What makes a better nanobody against the DUF1273 domain protein of Anaeromassilibacillus? A step-by-step walk through the replacements

The target is a DUF1273 domain-containing protein from Anaeromassilibacillus, and the chain used here may be only one domain of it: MRAGQKGHYKNCCFMGHRDAPDGLYPLLRKEVERHILQCGVNRFFVGTYGNFDRMAASVLGEIKARYPHIRFYQMLAYPPEQEWMELPPGCERAVYPKKLARVPEKAAIPVLNRMVVDASDYVIAYVYRVSNGAYQTWKYARLREQRGLLCINNLAEF

The binder is a nanobody (VHH) of 123 residues, and this is its starting sequence: QVQLQESGGGLVQAGGSLRLSCTTSGLKFSVNVVSWFRQAPGEEREFVGAIILNFDLPDYADSVKGRFTISRDNAKNTFYLQMNSLKTEDTAVYYCAADSNYGAYYRGPYKYWGQGTQVTVSS

Every structure and every verdict on binding below comes out of a model, and none of it has been measured. Residues are numbered sequentially along each chain, not by an antibody scheme.

In the starting design, CDR2 does most of the work. Binder F55 sits in a greasy pocket made by target F45, M75, V95, P97, M115, V116 and A119. Next to it, binder L57 lies on target F45 and Y73, and I52 touches target A119. Polar contacts surround this core. The side chain of binder N54 hydrogen-bonds to target K99, the backbones of binder D56 and P58 bond to target R93 and R43, and the side chain of binder D59 holds the backbone of target Y9. Binder F47, a framework residue, leans on target Q5, and CDR3 adds Y102 against target A119. Each step below is compared with the best design so far, so you can try to guess each outcome from the chemistry before reading on.

1. Step 1 is I52L, in CDR2, where the isoleucine rests on target A119. It is a better predicted binder, so L52 is carried forward. The new leucine itself only grazes target R43 and A119, so its own contacts don't account for the gain. The visible additions are elsewhere: the backbone of binder V31 and the side chain of binder N32 both now hydrogen-bond to target K99, and binder E46 reaches target Q5. The gain may come from these, though that is an inference.

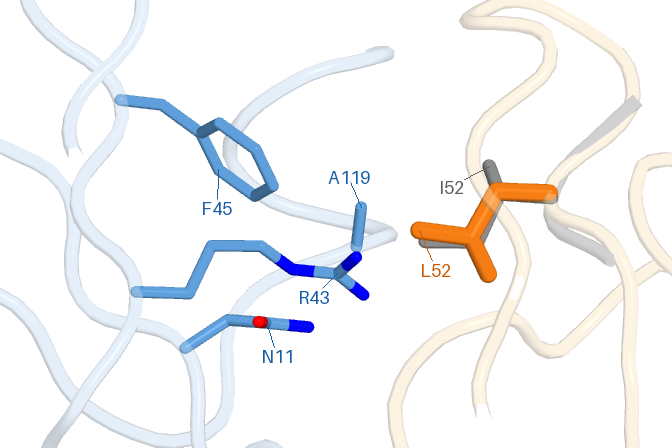
Close-up of I52L with target residues N11, R43, F45 and A119; the old side chain is gray, the new one orange and the target's residues blue. These views use one predicted model apiece and draw its polar contacts as dashes; some don't hold up in repeat predictions, and the text doesn't count them.

2. Step 2 is F55D, at the CDR2 residue buried among target F45, M75, V95, P97, M115, V116 and A119. It is a far poorer predicted binder, and F55 stays. The model no longer finds a placement it trusts, so there are no new contacts to read. The likely reason is simple: aspartate is small and charged, and this pocket is mostly nonpolar.

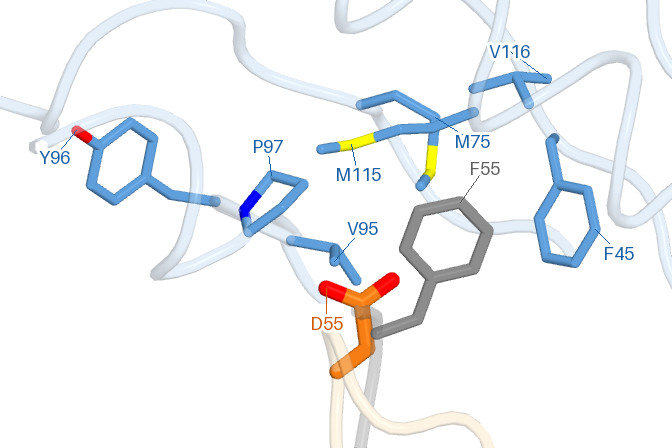
Close-up of F55D, laid onto the earlier design's pose, with target residues including F45, M75, V95, P97, M115 and V116.

3. Step 3 is R107Y, in CDR3, where the arginine has only light contact with target M1 and L149. The result is a far poorer predicted binder, and R107 is kept. Locally the tyrosine looks busy, since its side chain bonds to the backbone of target Q5 and lies against Q5 and K6. But the whole pose shifts, and the backbones of binder F29 and V31 lose their hydrogen bonds to target K99. It seems the new contacts cost more than they bring.

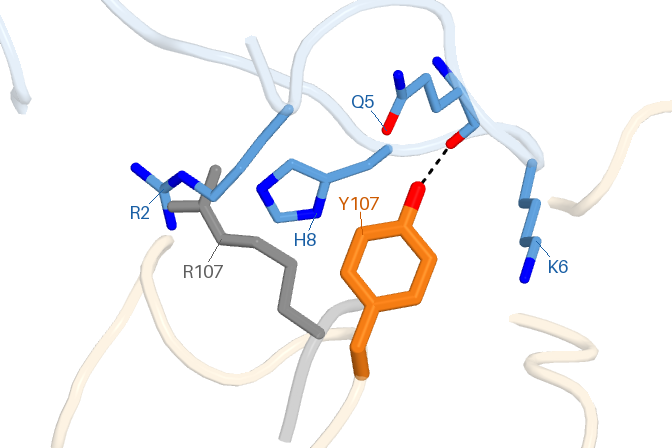
Close-up of R107Y, with the old binder laid onto the new pose, showing target residues R2, Q5, K6 and H8.

4. Step 4 makes two replacements at once, F55H in the CDR2 pocket and R107I in CDR3. Together they give a far poorer predicted binder, and neither is carried forward. The model gives no trustworthy placement, and the pair can't be separated. Histidine is aromatic but smaller and more polar than phenylalanine, so it may suit the nonpolar pocket less well, yet the loss of R107 could matter too.

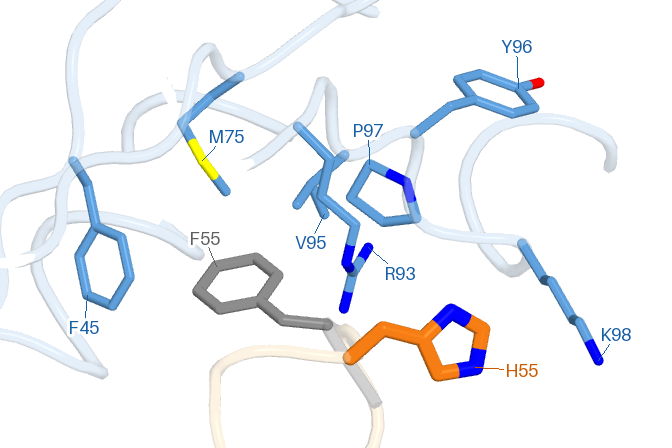
Close-up of the F55H replacement, laid onto the earlier design's pose, with target residues including F45, M75, R93, V95 and P97.

5. Step 5 is another pair, both in CDR2: L52P and D59H. Before the change, L52 grazes target R43 and A119, while D59 touches target G7, H8 and Y9 and its side chain bonds to the backbone of H8 and Y9. The double variant is a far poorer predicted binder, so L52 and D59 both stay. No reliable pose comes back, and the data can't say which replacement does the damage. Proline's rigidity and the loss of aspartate's negative charge are both plausible causes.

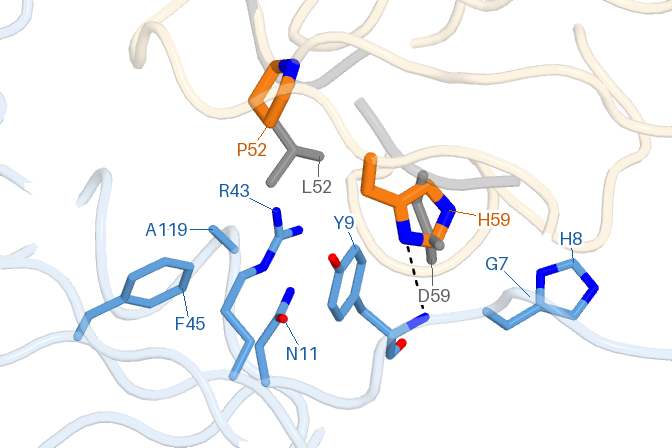
Close-up of D59H and L52P, with target residues G7, H8, Y9, N11, R43, F45 and A119.

6. Step 6 combines D59P in CDR2 with R107K in CDR3. This too is a far poorer predicted binder, and the best design so far is unchanged. Once more the model can't settle on a placement. Proline has no polar side chain with which to hold the backbone of target H8 and Y9, which may explain much of the drop, but R107K was changed at the same time and can't be cleared.

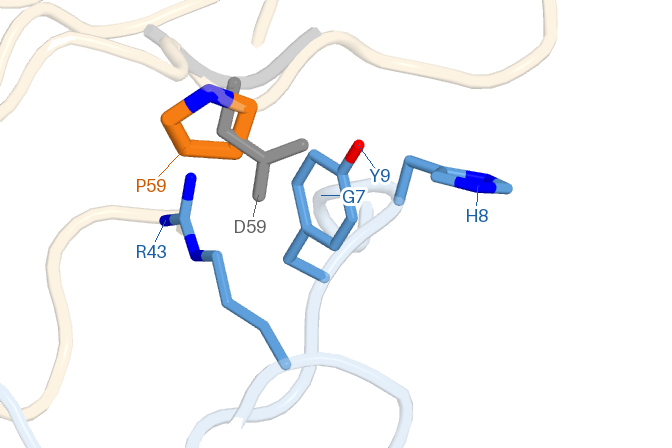
Close-up of the D59P replacement, laid onto the earlier design's pose, with target residues G7, H8, Y9 and R43.

7. Step 7 changes two neighbors in CDR3, G103E and A104P. G103 pairs backbone to backbone with target D118, and A104 has no lasting contact with the target. The pair is a better predicted binder, and both replacements are carried forward. E103 gives up the bond to D118 but forms a salt bridge with target R144 and rests on L149. A negative charge facing a positive one is a reasonable explanation. P104 still touches nothing, and whether it helps by shaping the loop is untested.

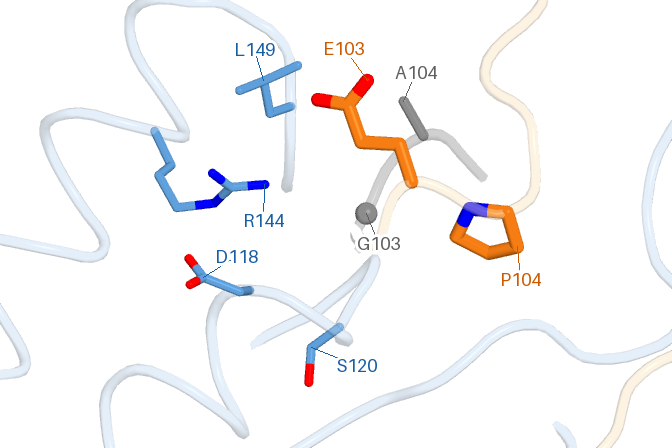
Close-up of G103E and A104P, with target residues D118, S120, R144 and L149.

8. Step 8 is N101R, in CDR3, at a residue with no steady contact to the target. It is a far poorer predicted binder, so N101 remains. The arginine only skims target R144. Two positive charges close together could repel, but the contacts alone don't explain so large a drop.

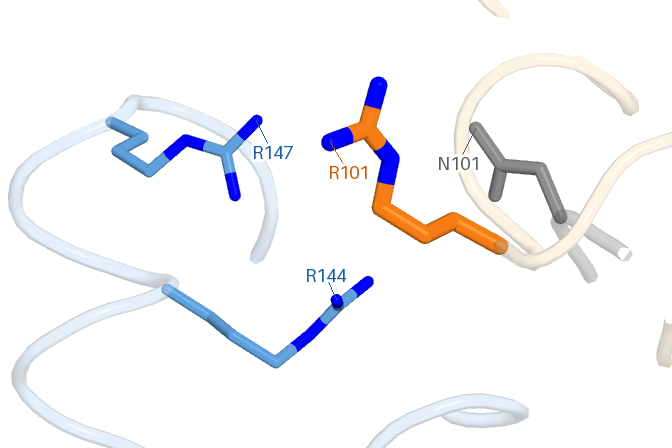
Close-up of N101R, with target residues R144 and R147.

9. Step 9 is L57I, in CDR2, where the leucine lies on target F45 and Y73. Subtle as it looks, it is a far poorer predicted binder, and L57 stays. Isoleucine keeps Y73 but loses F45. Nearby, binder F47 comes away from target K6 and G7, and binder D59 from G7. The two side chains are equally greasy, so the difference in branching is the likely culprit.

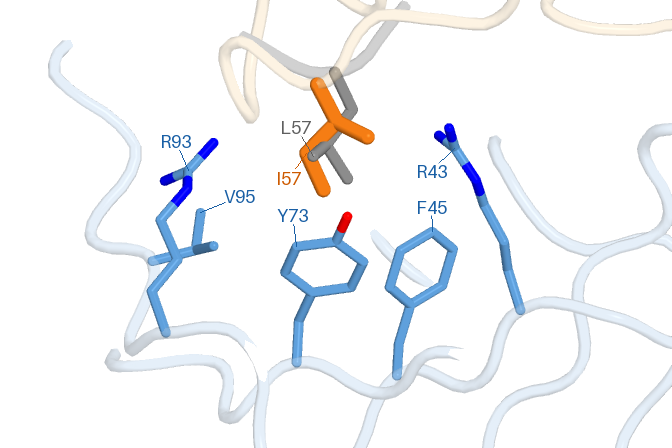
Close-up of L57I, with target residues R43, F45, Y73, R93 and V95.

10. Step 10 is D59I, this time with nothing else changed. It is a far poorer predicted binder, and D59 is kept. The old side chain bonds to the backbone of target H8 and Y9 and touches G7. The model has no dependable pose for the variant. Isoleucine can't hydrogen-bond through its side chain, which probably matters here.

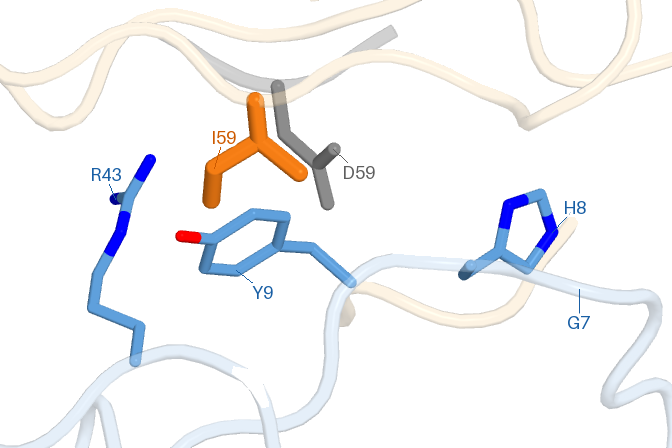
Close-up of D59I, with target residues G7, H8, Y9 and R43.

11. Step 11 is D59S, which puts a small polar side chain at the same position. This is also a far poorer predicted binder, and D59 stays again. Serine still rests on target Y9, but the bonds to the backbone of H8 and Y9 are gone. So are the bond from the backbone of binder V31 to target K99 and the contacts of binder F47 with K6 and G7. Being polar is apparently not enough; serine is shorter than aspartate and carries no charge.

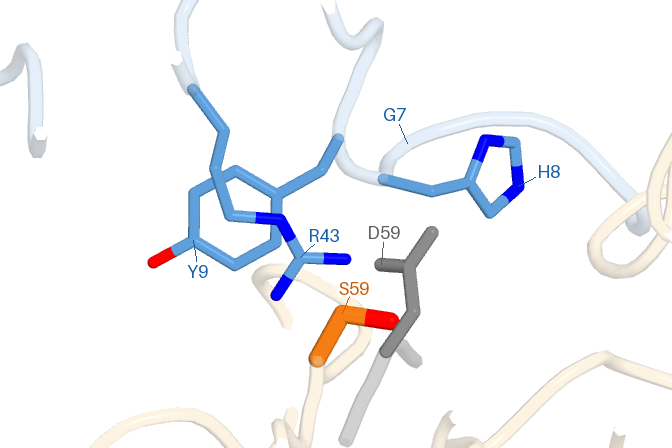
Close-up of D59S, with target residues G7, H8, Y9 and R43.

12. Step 12 is R107D, a reversal of charge in CDR3. It is a poorer predicted binder, though the drop is smaller than in the steps just before, and R107 remains. The arginine lies against target M1, whereas the shorter aspartate only brushes K6. Opposite charges near K6 might have been expected to help, so the contacts explain this result only in part, through the lost M1 contact.

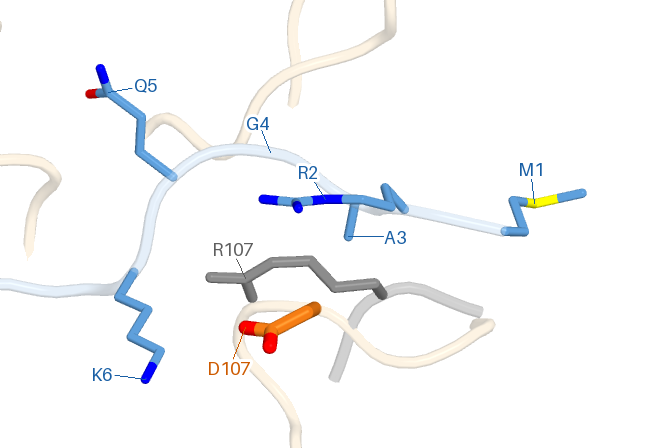
Close-up of R107D, with target residues M1, R2, A3, G4, Q5 and K6.

13. Step 13 is V31L, in CDR1, where the backbone of V31 hydrogen-bonds to target K99. It is a far poorer predicted binder, and V31 is retained. The pose shifts, and L31 has no steady contact. The K99 bonds of residues 31 and 32 both disappear, as does the bond from the backbone of binder F55 to target R93, while F47 gains only H8. Since the valine works through its backbone, the bulkier side chain probably disturbs how the loop sits.

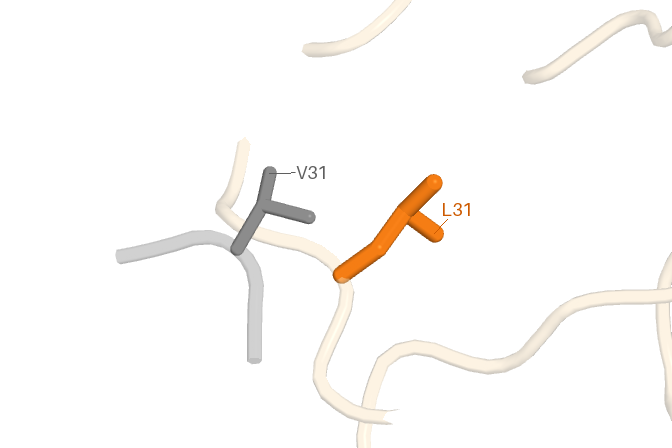
Close-up of V31L, where no target residue is near enough to be drawn.

14. Step 14 is Y106W, in CDR3, where the tyrosine just reaches target M1. As a predicted binder it is about the same, and Y106 stays in the best design so far. Tryptophan, the larger aromatic, settles on target H8. Binder D62 gains G7, and the backbone of Y102 gains a bond to R144. Against that, F47 loses K6 and G7, and D59 loses G7. Gains and losses seem to cancel.

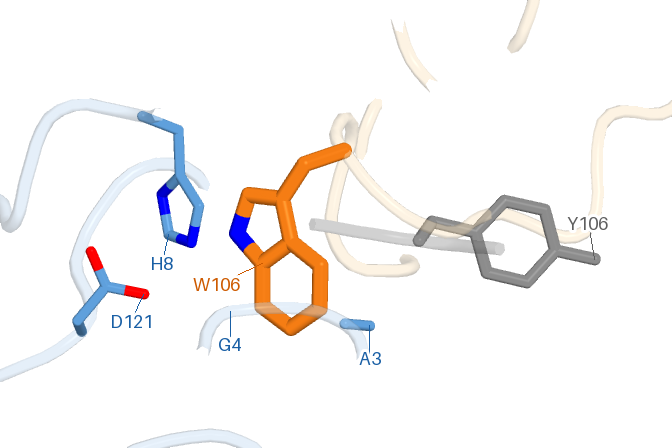
Close-up of Y106W, with target residues A3, G4, H8 and D121.

15. Step 15 is L57F, a larger nonpolar side chain on target F45 and Y73. It is a far poorer predicted binder, and L57 is kept. The ring gains contacts, adding target R43 and V95 to the old two. But binder F55 loses its contact with F45, and the backbone of D56 loses its bond to R93. The extra bulk probably crowds its neighbors.

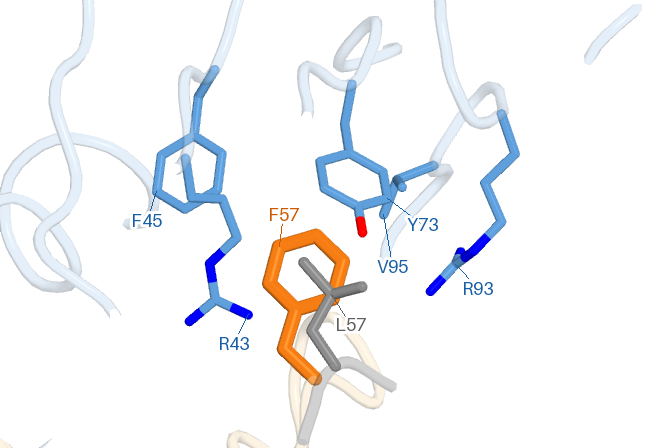
Close-up of L57F, with target residues R43, F45, Y73, R93 and V95.

16. Step 16 is Y102M, in CDR3, at a tyrosine lying on target D118 and A119. It is a better predicted binder, and M102 is carried forward. Methionine keeps both contacts, and its backbone adds a hydrogen bond to target R144. The side chain of binder K65 loses its bond to H8. A flexible, nonpolar side chain may fit better beside A119, but the contacts change too little to be sure.

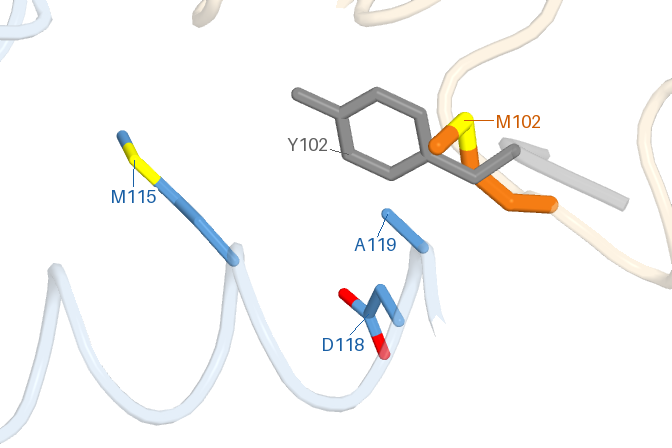
Close-up of Y102M, with target residues M115, D118 and A119.

17. Step 17 is E103R, which reverses the charge brought in at step 7. In the current pose E103 pairs with target R147, not R144, and still rests on L149. The variant is a poorer predicted binder, so E103 stays. R103 finds a new salt bridge with target D121 and touches A119, but the backbone bond from M102 to R144 and the bond from Y105 to N11 are lost. A positive charge is probably less welcome near R144 and R147.

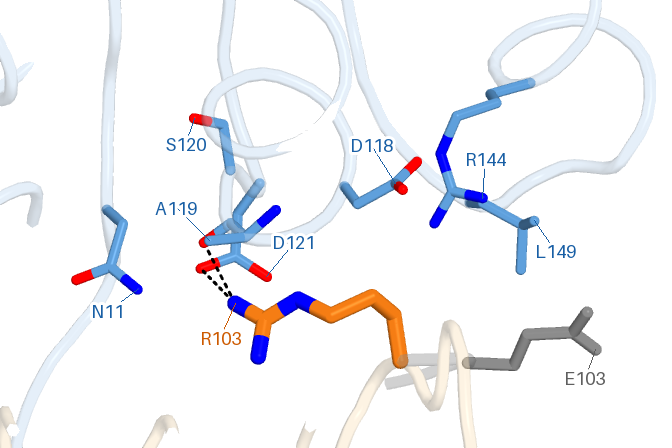
Close-up of E103R, with target residues including D118, A119, D121, R144 and L149.

The overall best is therefore the design from step 16, which carries I52L, G103E, A104P and Y102M and is a far better predicted binder than the start: QVQLQESGGGLVQAGGSLRLSCTTSGLKFSVNVVSWFRQAPGEEREFVGAILLNFDLPDYADSVKGRFTISRDNAKNTFYLQMNSLKTEDTAVYYCAADSNMEPYYRGPYKYWGQGTQVTVSS

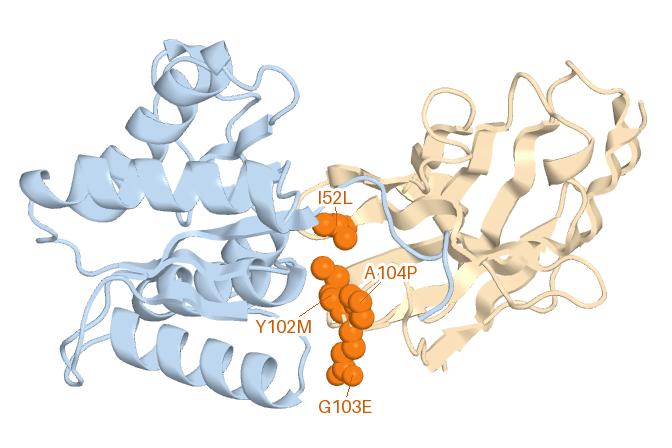
The whole final complex, with the target in pale blue, the binder in pale orange and the side chains that differ from the start as orange spheres.

What does this target want from a binder? The predictions favor a nonpolar core in CDR2. Position 55 should stay a large, nonpolar aromatic: aspartate fails there on its own, and histidine fails alongside a second change. Position 57 wants leucine, since both isoleucine and the larger phenylalanine do far worse. Leucine is also favored over isoleucine at 52, although its direct contacts are slight.

Position 59 needs a side chain that can hold the backbone of target H8 and Y9. Aspartate does this; serine and isoleucine fail alone, and histidine and proline fail in pairs.

In CDR3, the predictions favor a negative charge at 103, facing target R144 and R147, with the caution that it arrived together with A104P. Methionine is preferred to tyrosine at 102. Arginine at 107 is best left alone: tyrosine and aspartate each do worse, and isoleucine and lysine appear only in failed pairs. Position 106 tolerates tryptophan without gaining from it.

Target K99 is held by CDR1 and by N54, so keep V31, whose backbone makes one of those bonds. Avoid polar or charged groups in the F55 pocket, altered bulk or branching at 57, and added positive charge near R144, where arginine does worse at both 101 and 103. Finally, don't judge a replacement by its own new contacts alone: R107Y and L57F both gain some and still lose ground, apparently because their neighbors pay for it.